# Fitting a nanobody to a Pseudomonas DUF3606 protein

Our starting design is a nanobody that sets its CDR loops and part of its framework against a DUF3606 domain-containing protein from Pseudomonas. All structures and binding outcomes here are computed predictions, not laboratory measurements.

Target: MQQRNLTRGSDEIRINVNDTFELKYWAKKFGVTTSEVKSAVKAVGDALSAVHSQLESNKKNSNDTCSTW

Starting binder: QVQLQESGGGLVQAGGSLRLSCAASGNIDDTYWYGWYRQAPGKERELVAGIQSYESPAYADSVKGRFTISRDNAKNTVYLQMNSLKPEDTAVYYCAVILFRPPPGGPLKSYWGQGTQVTVSS

Structure prediction before any mutation:
């Protein structure tokens, strides 16, 4: 079903982790490693929005510096 | 909402050139990411080129030196100039737009165009 129809204007962009260029591109864009992108895809699927949300959540858990006061 | 309309596809001989256009409607500004994807029959979709704001464009290795992505912010339009076309470039080409949101905003939103067929005969 995935390849049948890409004509819907609101369909989600999906990350092809098997394409080295795309994987590196999104890793750089999101400020993470390619391994982190692959792990996010394994955890939440290949929808770009879902991967982005997962990676942003991981950053907040790692990089929260504002709440120690 | 954002709607995208691609144009410029068609049939061309190997070695020829085509220029694809992707006009975006809706509330779009110069910070949006634009990209071109393509999907050939029986293959996975691949990212061909991407561009955002003031960043240098990025290209898949298979098209570097032959394809150029550019944008006209006044027209909310992105272009893909395709030169030295090969039969391997035959695919449906899709324009895509991503609205990145600043933290703590909601998830990013993405939009596809309907696709335009490019056929390169040998």
């Amino acid at each position: 079903m995935q390849q049948r129809n890409l004509t819907r204007g609101s369909d989600e962009i999906r990350i092809n982790v098997n394409d080295t260029f795309e994987l590196k591109y999104w890793a750089k864009k999101f400020g993470v490693t390619t391994s982190e992108v692959k792990s996010a895809v394994k955890a939440v699927g290949d929808a770009l929005s879902a991967v982005h949300s997962q990676l942003e959540s991981n950053k907040k858990n790692s990089n929260d510096t504002c709440s120690t006061w | 909402q954002v709607q995208l309309q691609e144009s410029g596809g068609g049939l061309v001989q190997a070695g020829g050139s085509l220029r694809l256009s992707c006009a975006a409607s809706g509330n779009i500004d110069d910070t949006y990411w634009y990209g071109w994807y393509r999907q050939a029959p029986g293959k996975e979709r691949e990212l061909v080129a991407g561009i955002q704001s003031y960043e240098s464009p990025a290209y898949a290795d298979s098209v570097k030196g032959r394809f150029t992505i550019s944008r006209d912010n006044a027209k909310n339009t992105v272009y893909l100039q395709m030169n030295s076309l090969k039969p391997e470039d035959t695919a449906v080409y899709y324009c895509a737009v991503i609205l990145f949101r600043p933290p703590p905003g909601g998830p990013l939103k993405s939009y596809w165009g309907q696709g335009t067929q490019v056929t390169v005969s040998s």

Numbering runs sequentially along each chain, not by an antibody scheme. The binder's Trp33, Leu47 and Ala58 lie against a helical target surface that includes Phe21, Tyr25 and Trp26. CDR2 reaches the target's Lys29, while CDR3 and Trp112 gather around its loop residue Ile13. All changes are made in the binder, starting from the running best.

## 1. Tyr59 to Trp

Problem: Tyr59 in CDR2 grazes target Phe21. Does Trp improve predicted recognition?

Solution: No, it worsens. The larger ring still only grazes Phe21, and binder Tyr94 loses target Leu6. These contacts do not clearly explain the drop.

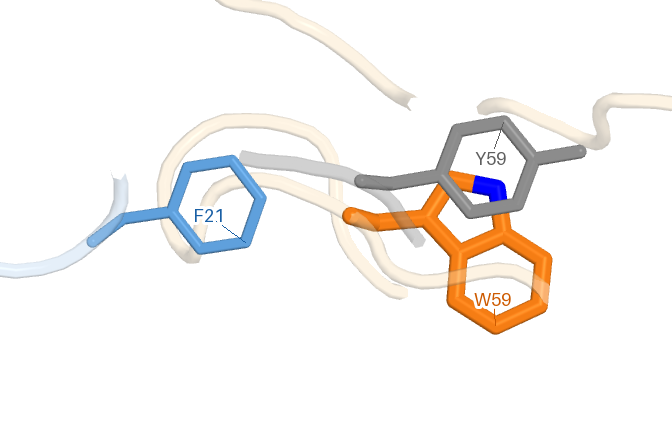
Tyr59 to Trp near Phe21, with the old side chain gray, the new one orange and target residues blue. Throughout, dashed lines are the polar contacts of just the one model drawn; a bond that most other predictions lack is treated as absent in the text.

## 2. Glu55 to Val, Ser110 to Asp

Problem: Glu55 in CDR2 forms a salt bridge with target Lys29, and Ser110 in CDR3 rests on target Ile13. Would Val55 with Asp110 make the complex more or less stable?

Solution: Far less stable, by prediction, with no dependable docking. Losing an ion pair or placing charge against a hydrocarbon side chain could each be responsible.

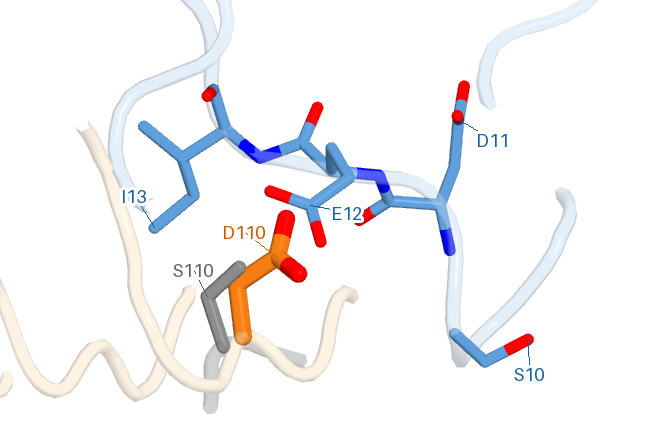
Ser110 to Asp, overlaid on the earlier pose, near target Ser10, Asp11, Glu12 and Ile13.

## 3. Ser56 to Asp

Problem: Ser56 in CDR2 makes no lasting target contact. A colleague expects Asp to bind more poorly; do you agree?

Solution: Predicted binding is comparable. Asp finds no partner either, and although binder Tyr94 leaves target Leu6, little seems to depend on that contact.

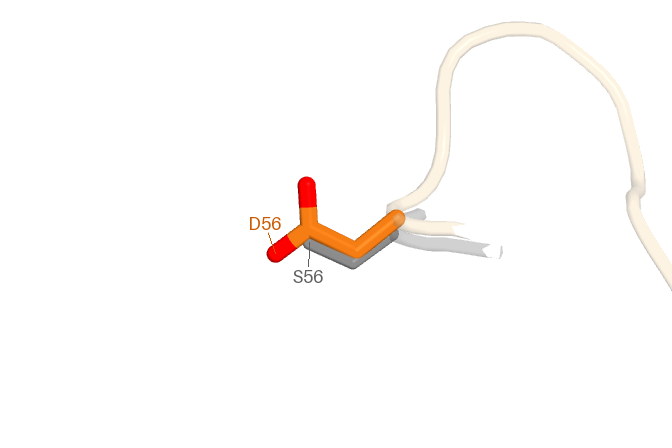
Ser56 to Asp, with no target residue close enough to draw.

## 4. Tyr32 to Ile

Problem: Tyr32 in CDR1 has no regular contact with the target. Does Ile compromise recognition?

Solution: No, predicted recognition is essentially unaffected. Ile also stays clear of the target, and binder Tyr94 again loses target Leu6.

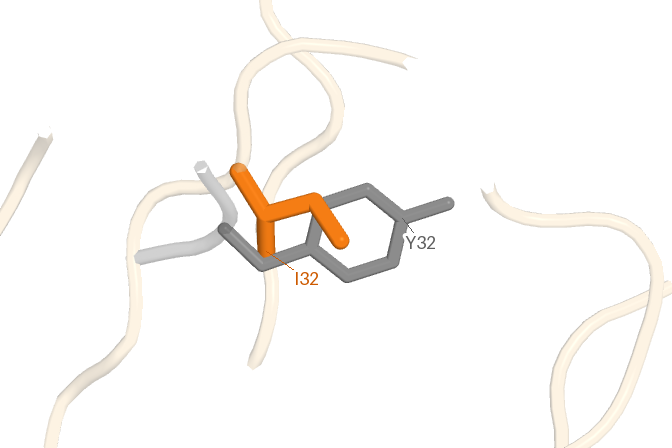
Tyr32 to Ile, with no target residue in drawing range.

## 5. Phe100 to Asp, Ser110 to Trp

Problem: In CDR3, Phe100 leans on target Lys29 and Phe30, and Ser110 on target Ile13. Would Asp100 with Trp110 mature affinity?

Solution: No, predicted affinity erodes sharply, and no reliable pose emerges. Asp removes aromatic packing and Trp may crowd Ile13, but we cannot separate their effects.

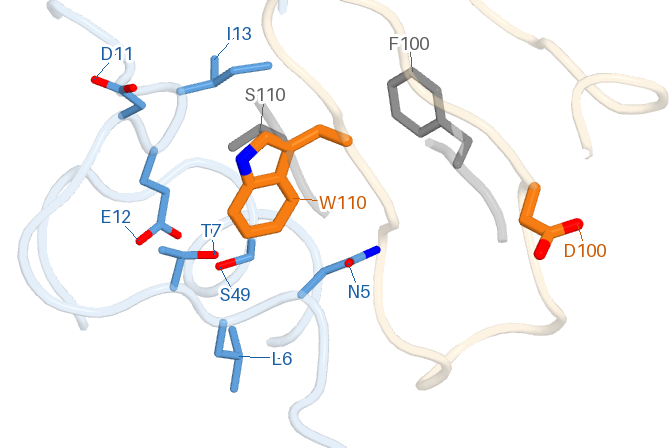
Ser110 to Trp and Phe100 to Asp, with target residues including Asp11, Glu12 and Ile13.

## 6. Leu108 to Glu

Problem: Leu108 in CDR3 has no steady hold on the target. Is Glu worth trying?

Solution: Not for binding; little change is expected. Glu gains no partner, and its charge presumably stays in water.

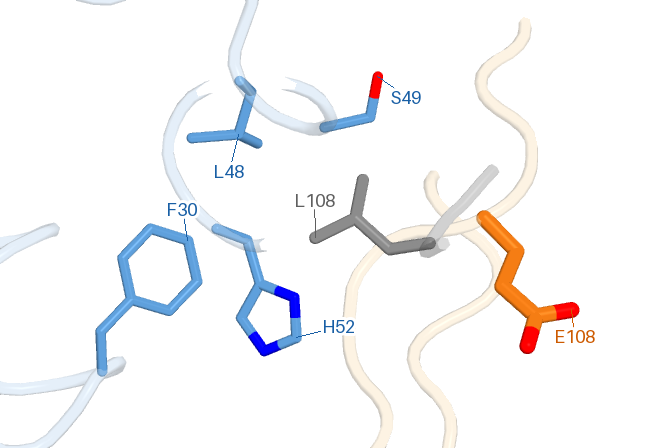
Leu108 to Glu near target Phe30, Leu48, Ser49 and His52.

## 7. Leu108 to Ile

Problem: Does Ile, an isomer of that same unengaged Leu108, improve recognition?

Solution: No, the prediction is about the same. Ile makes no lasting contact, so the position seems tolerant in this pose.

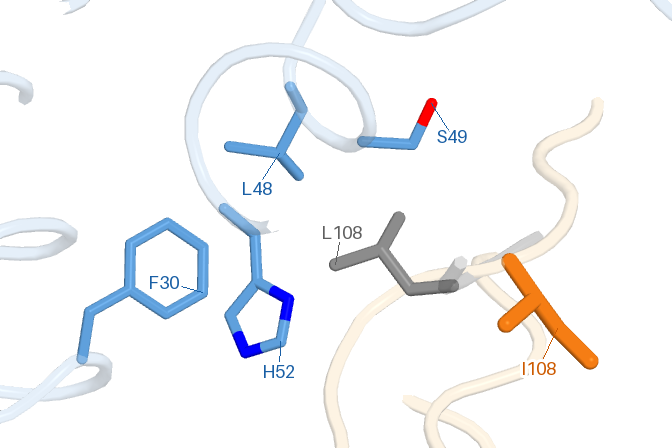
Leu108 to Ile near target Phe30, Leu48, Ser49 and His52.

## 8. Gln52 to Asp

Problem: Gln52 in CDR2 hydrogen-bonds to target Lys29. With Asp there, would the complex be more or less stable?

Solution: More stable, as modelled. The hydrogen bond becomes a salt bridge, and charge attraction probably accounts for the gain, despite binder Tyr94 leaving target Leu6. Asp52 joins the running best.

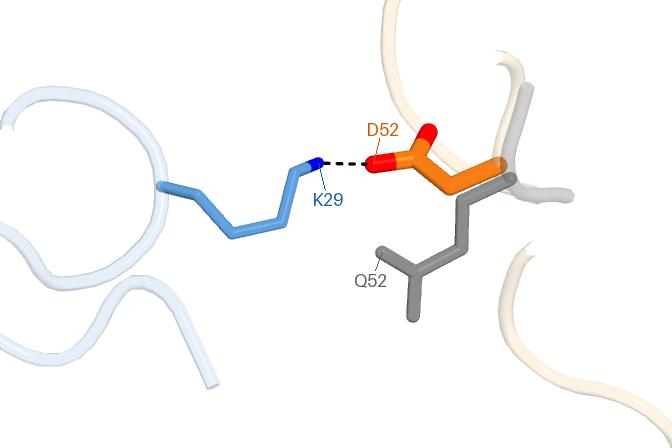
Gln52 to Asp beside target Lys29.

## 9. Tyr32 to Trp, Ile98 to Asp

Problem: Tyr32 is unengaged, while Ile98 in CDR3 nestles against target Ile13, Trp26 and Leu48. Is my colleague right that Trp32 with Asp98 binds more poorly?

Solution: Yes, far more poorly by prediction, with no trustworthy pose. Burying a carboxylate among nonpolar residues is a likely cause, though Trp32 may contribute.

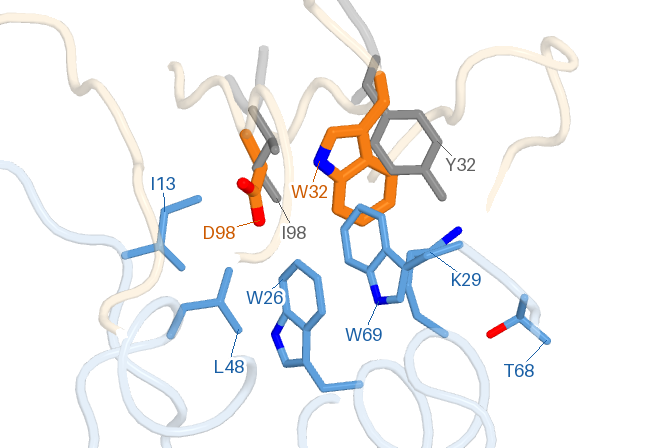
Ile98 to Asp and Tyr32 to Trp, overlaid on the earlier pose, with target residues including Ile13, Trp26, Leu48 and Trp69.

## 10. Ala96 to His, Tyr111 to Lys

Problem: In CDR3, Ala96 sits against target Ile13 and Tyr111 brushes target Asp11. Does His96 with Lys111 compromise recognition?

Solution: Yes, predicted recognition suffers. His96 reaches target Trp26 as well as Ile13, but Lys111 finds no partner. The binder shifts, making new contacts while its Trp33 loses target Tyr25 and its Ser110 loses a hydrogen bond to the Ile13 backbone. Histidine's bulk may be the cause, but neither change is isolated.

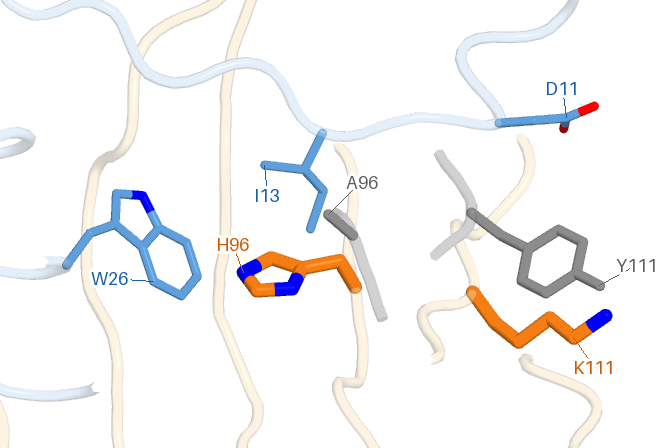
Ala96 to His and Tyr111 to Lys near target Asp11, Ile13 and Trp26.

## 11. Asp52 to Phe

Problem: Asp52 pairs with target Lys29. Would Phe be an affinity-maturing change?

Solution: No, computed affinity erodes. The ring lies against the lysine and the pose moves; packing apparently cannot replace the salt bridge.

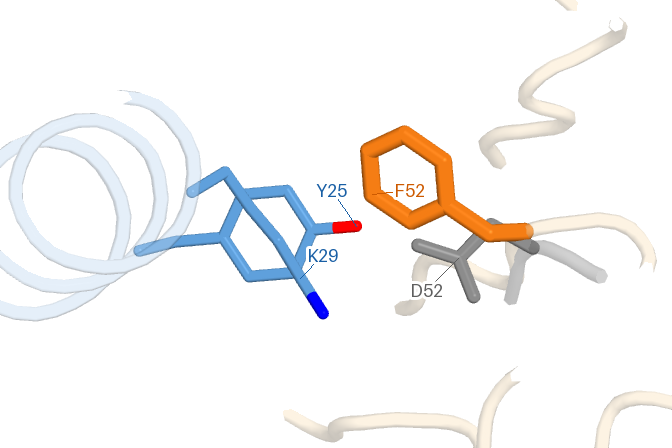
Asp52 to Phe near target Tyr25 and Lys29.

## 12. Gly50 to Asp

Problem: Gly50 in CDR2 just skims target Tyr25. Is Asp worth it?

Solution: Probably not; predicted binding falls steeply, and the docking becomes uncertain. There may be no room for a side chain here, especially a charged one.

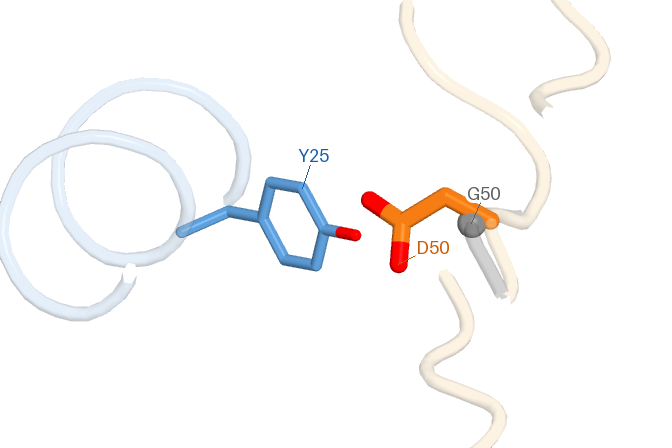
Gly50 to Asp, overlaid on the earlier pose, beside target Tyr25.

## 13. Trp33 to Tyr

Problem: Trp33 in CDR1 contacts target Ile13, Tyr25 and Trp26, and hydrogen-bonds to Tyr25. Does Tyr improve recognition?

Solution: No, predicted recognition worsens. Tyr keeps the aromatic neighbours and reaches target Lys29, but loses Ile13 and the hydrogen bond. The indole's breadth and NH probably both matter.

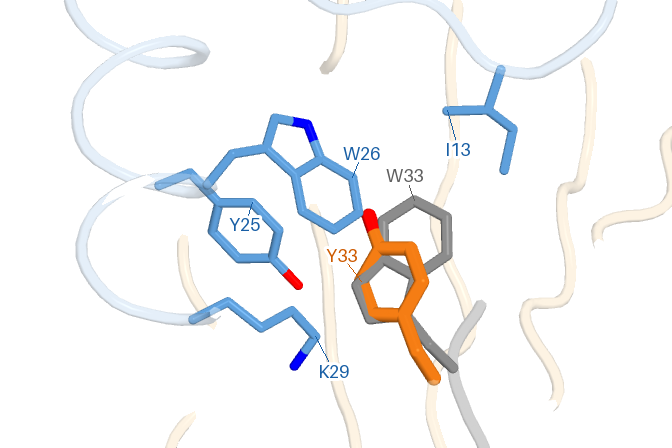
Trp33 to Tyr among target Ile13, Tyr25, Trp26 and Lys29.

## 14. Tyr32 to Ile

Problem: With Asp52 in place, Tyr32 still lacks a steady contact. Would Ile now make the complex more or less stable?

Solution: More stable, by prediction. Ile32 and its neighbour Trp33 both engage Trp69, the target's terminal residue. The smaller side chain may let that ring settle in. This change was neutral alongside Gln52, so background seems to matter. Ile32 joins the running best.

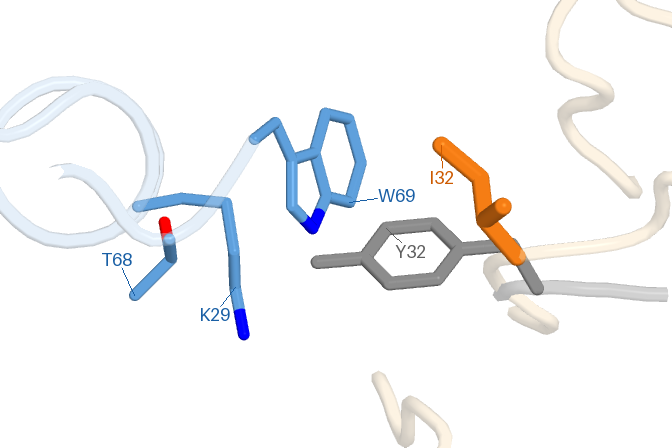
Tyr32 to Ile near target Lys29, Thr68 and Trp69.

## 15. Asp52 to Asn

Problem: Asp52 holds its salt bridge to target Lys29. My colleague thinks Asn binds more poorly; what is your opinion?

Solution: The prediction agrees, by a wide margin. Asn hardly reaches Lys29 and the binder shifts. Its Pro107 meets target Leu48 and His52, but Ile32 and Trp33 lose target Trp69, and Ile98 loses Leu48. Since Asn nearly matches Asp in shape, charge is probably what counts.

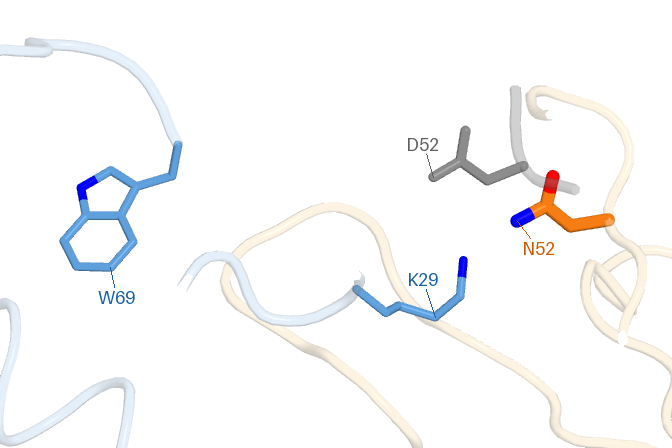
Asp52 to Asn near target Lys29 and Trp69.

## 16. Trp33 to Leu

Problem: Trp33 now spans target Ile13, Tyr25, Trp26 and Trp69. Does Leu compromise recognition?

Solution: Yes, severely, as modelled. Leu touches only target Trp26 and Lys29, the pose moves, and binder Ile32, Ile98 and Leu108 all lose Trp69. Hydrophobicity alone seems insufficient without the broad ring.

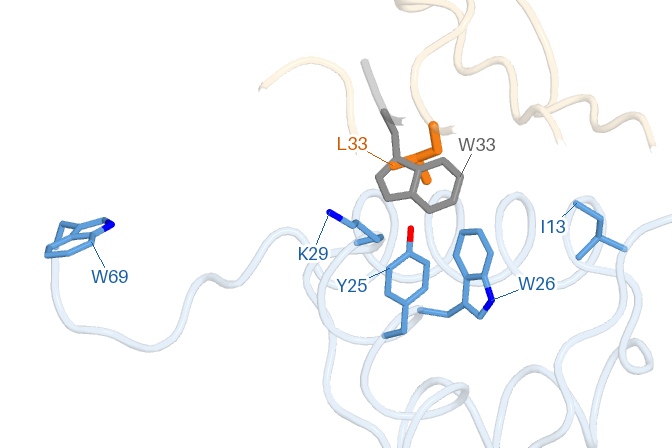
Trp33 to Leu among target Ile13, Tyr25, Trp26, Lys29 and Trp69.

## 17. Ile98 to Thr

Problem: Ile98 sits among target Ile13, Trp26, Leu48 and Trp69. Would Thr mature affinity?

Solution: No, predicted affinity erodes greatly. Thr merely brushes Ile13 and Leu48, and in the shifted pose binder Ile32, Trp33 and Leu108 release Trp69. It is probably too small and polar for this hydrophobic cluster.

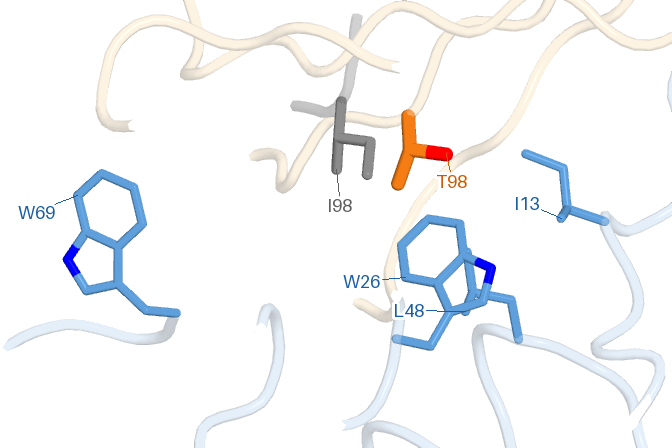
Ile98 to Thr among target Ile13, Trp26, Leu48 and Trp69.

## 18. Val97 to Met

Problem: Val97 in CDR3 lightly touches target Ile13. Is Met worth a try?

Solution: Probably not; a large fall in binding is predicted. Met makes no steady contact and the binder shifts. Despite new packing on target Lys29 and His52, its Ile32 and Trp33 lose target Trp69 and its Glu55 loses the salt bridge. Val may help support the loop's shape.

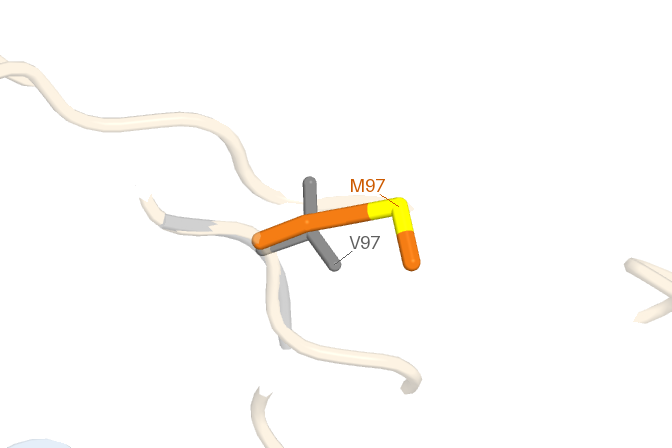
Val97 to Met, with the old binder overlaid on the new pose and no target residue close enough to draw.

## 19. Ser56 to Asp, Pro107 to Gly

Problem: Neither Ser56 in CDR2 nor Pro107 in CDR3 steadily touches the target. Does Asp56 with Gly107 improve recognition?

Solution: Yes, predicted recognition improves. Neither new residue engages the target, but binder Asp52 adds packing on target Lys29 and binder Tyr54 meets target Trp69, while Glu55 gives up its salt bridge. The loops may settle differently, though the contacts do not tell us which change helps. Both join the running best.

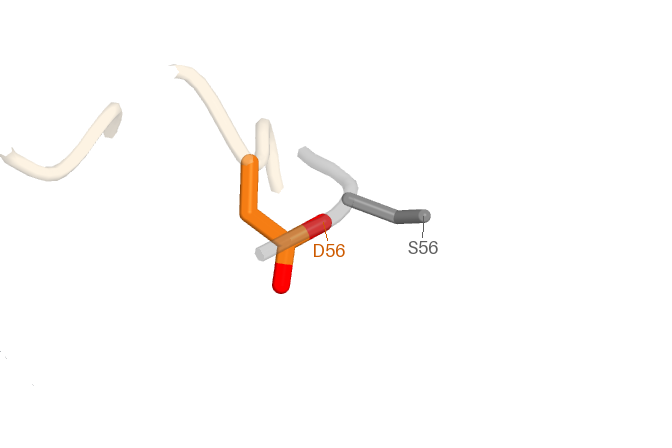
Ser56 to Asp, with no target residue near enough to draw.

## What this target wants

The best design carries Ile32, Asp52, Asp56 and Gly107. It is predicted to bind far better than the start, with a confidently modelled interface.

Final binder: QVQLQESGGGLVQAGGSLRLSCAASGNIDDTIWYGWYRQAPGKERELVAGIDSYEDPAYADSVKGRFTISRDNAKNTVYLQMNSLKPEDTAVYYCAVILFRPPPGGGLKSYWGQGTQVTVSS

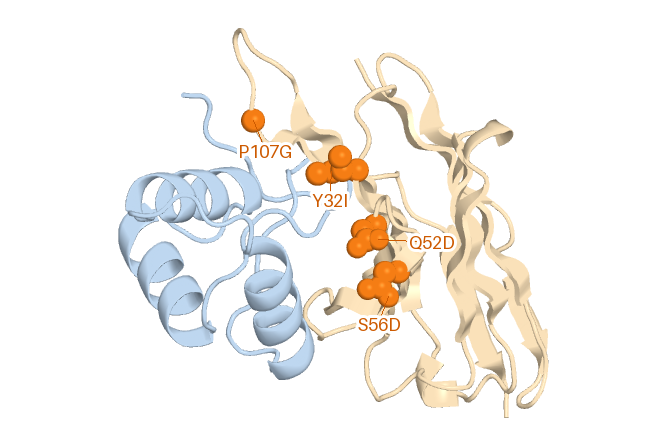
The final complex, with the target pale blue, the binder pale orange and the changed side chains as orange spheres.

The predictions favor a hydrophobic core: a broad indole at binder position 33 and a sizeable nonpolar side chain at 98, together covering target Ile13, Tyr25, Trp26, Leu48 and Trp69. They favor a negative charge at binder position 52, facing target Lys29. With that present, Ile suits position 32, joining binder Ser53 and Tyr54 around target Trp69.

At the edges, binder Leu47, Ala58 and Ala60 cover the target's Phe21 to Tyr25 stretch, Ser110 and Trp112 hydrogen-bond to its backbone from Asp11 to Ile13, and Leu108 ends up against its Phe30, Leu48 and His52.

The predictions argue against shrinking binder Trp33, making position 98 polar, neutralizing Asp52, or putting Asp at 50, Trp at 59 or Met at 97. Paired changes also suggest caution with bulk at 96 and with bulk or charge at 110.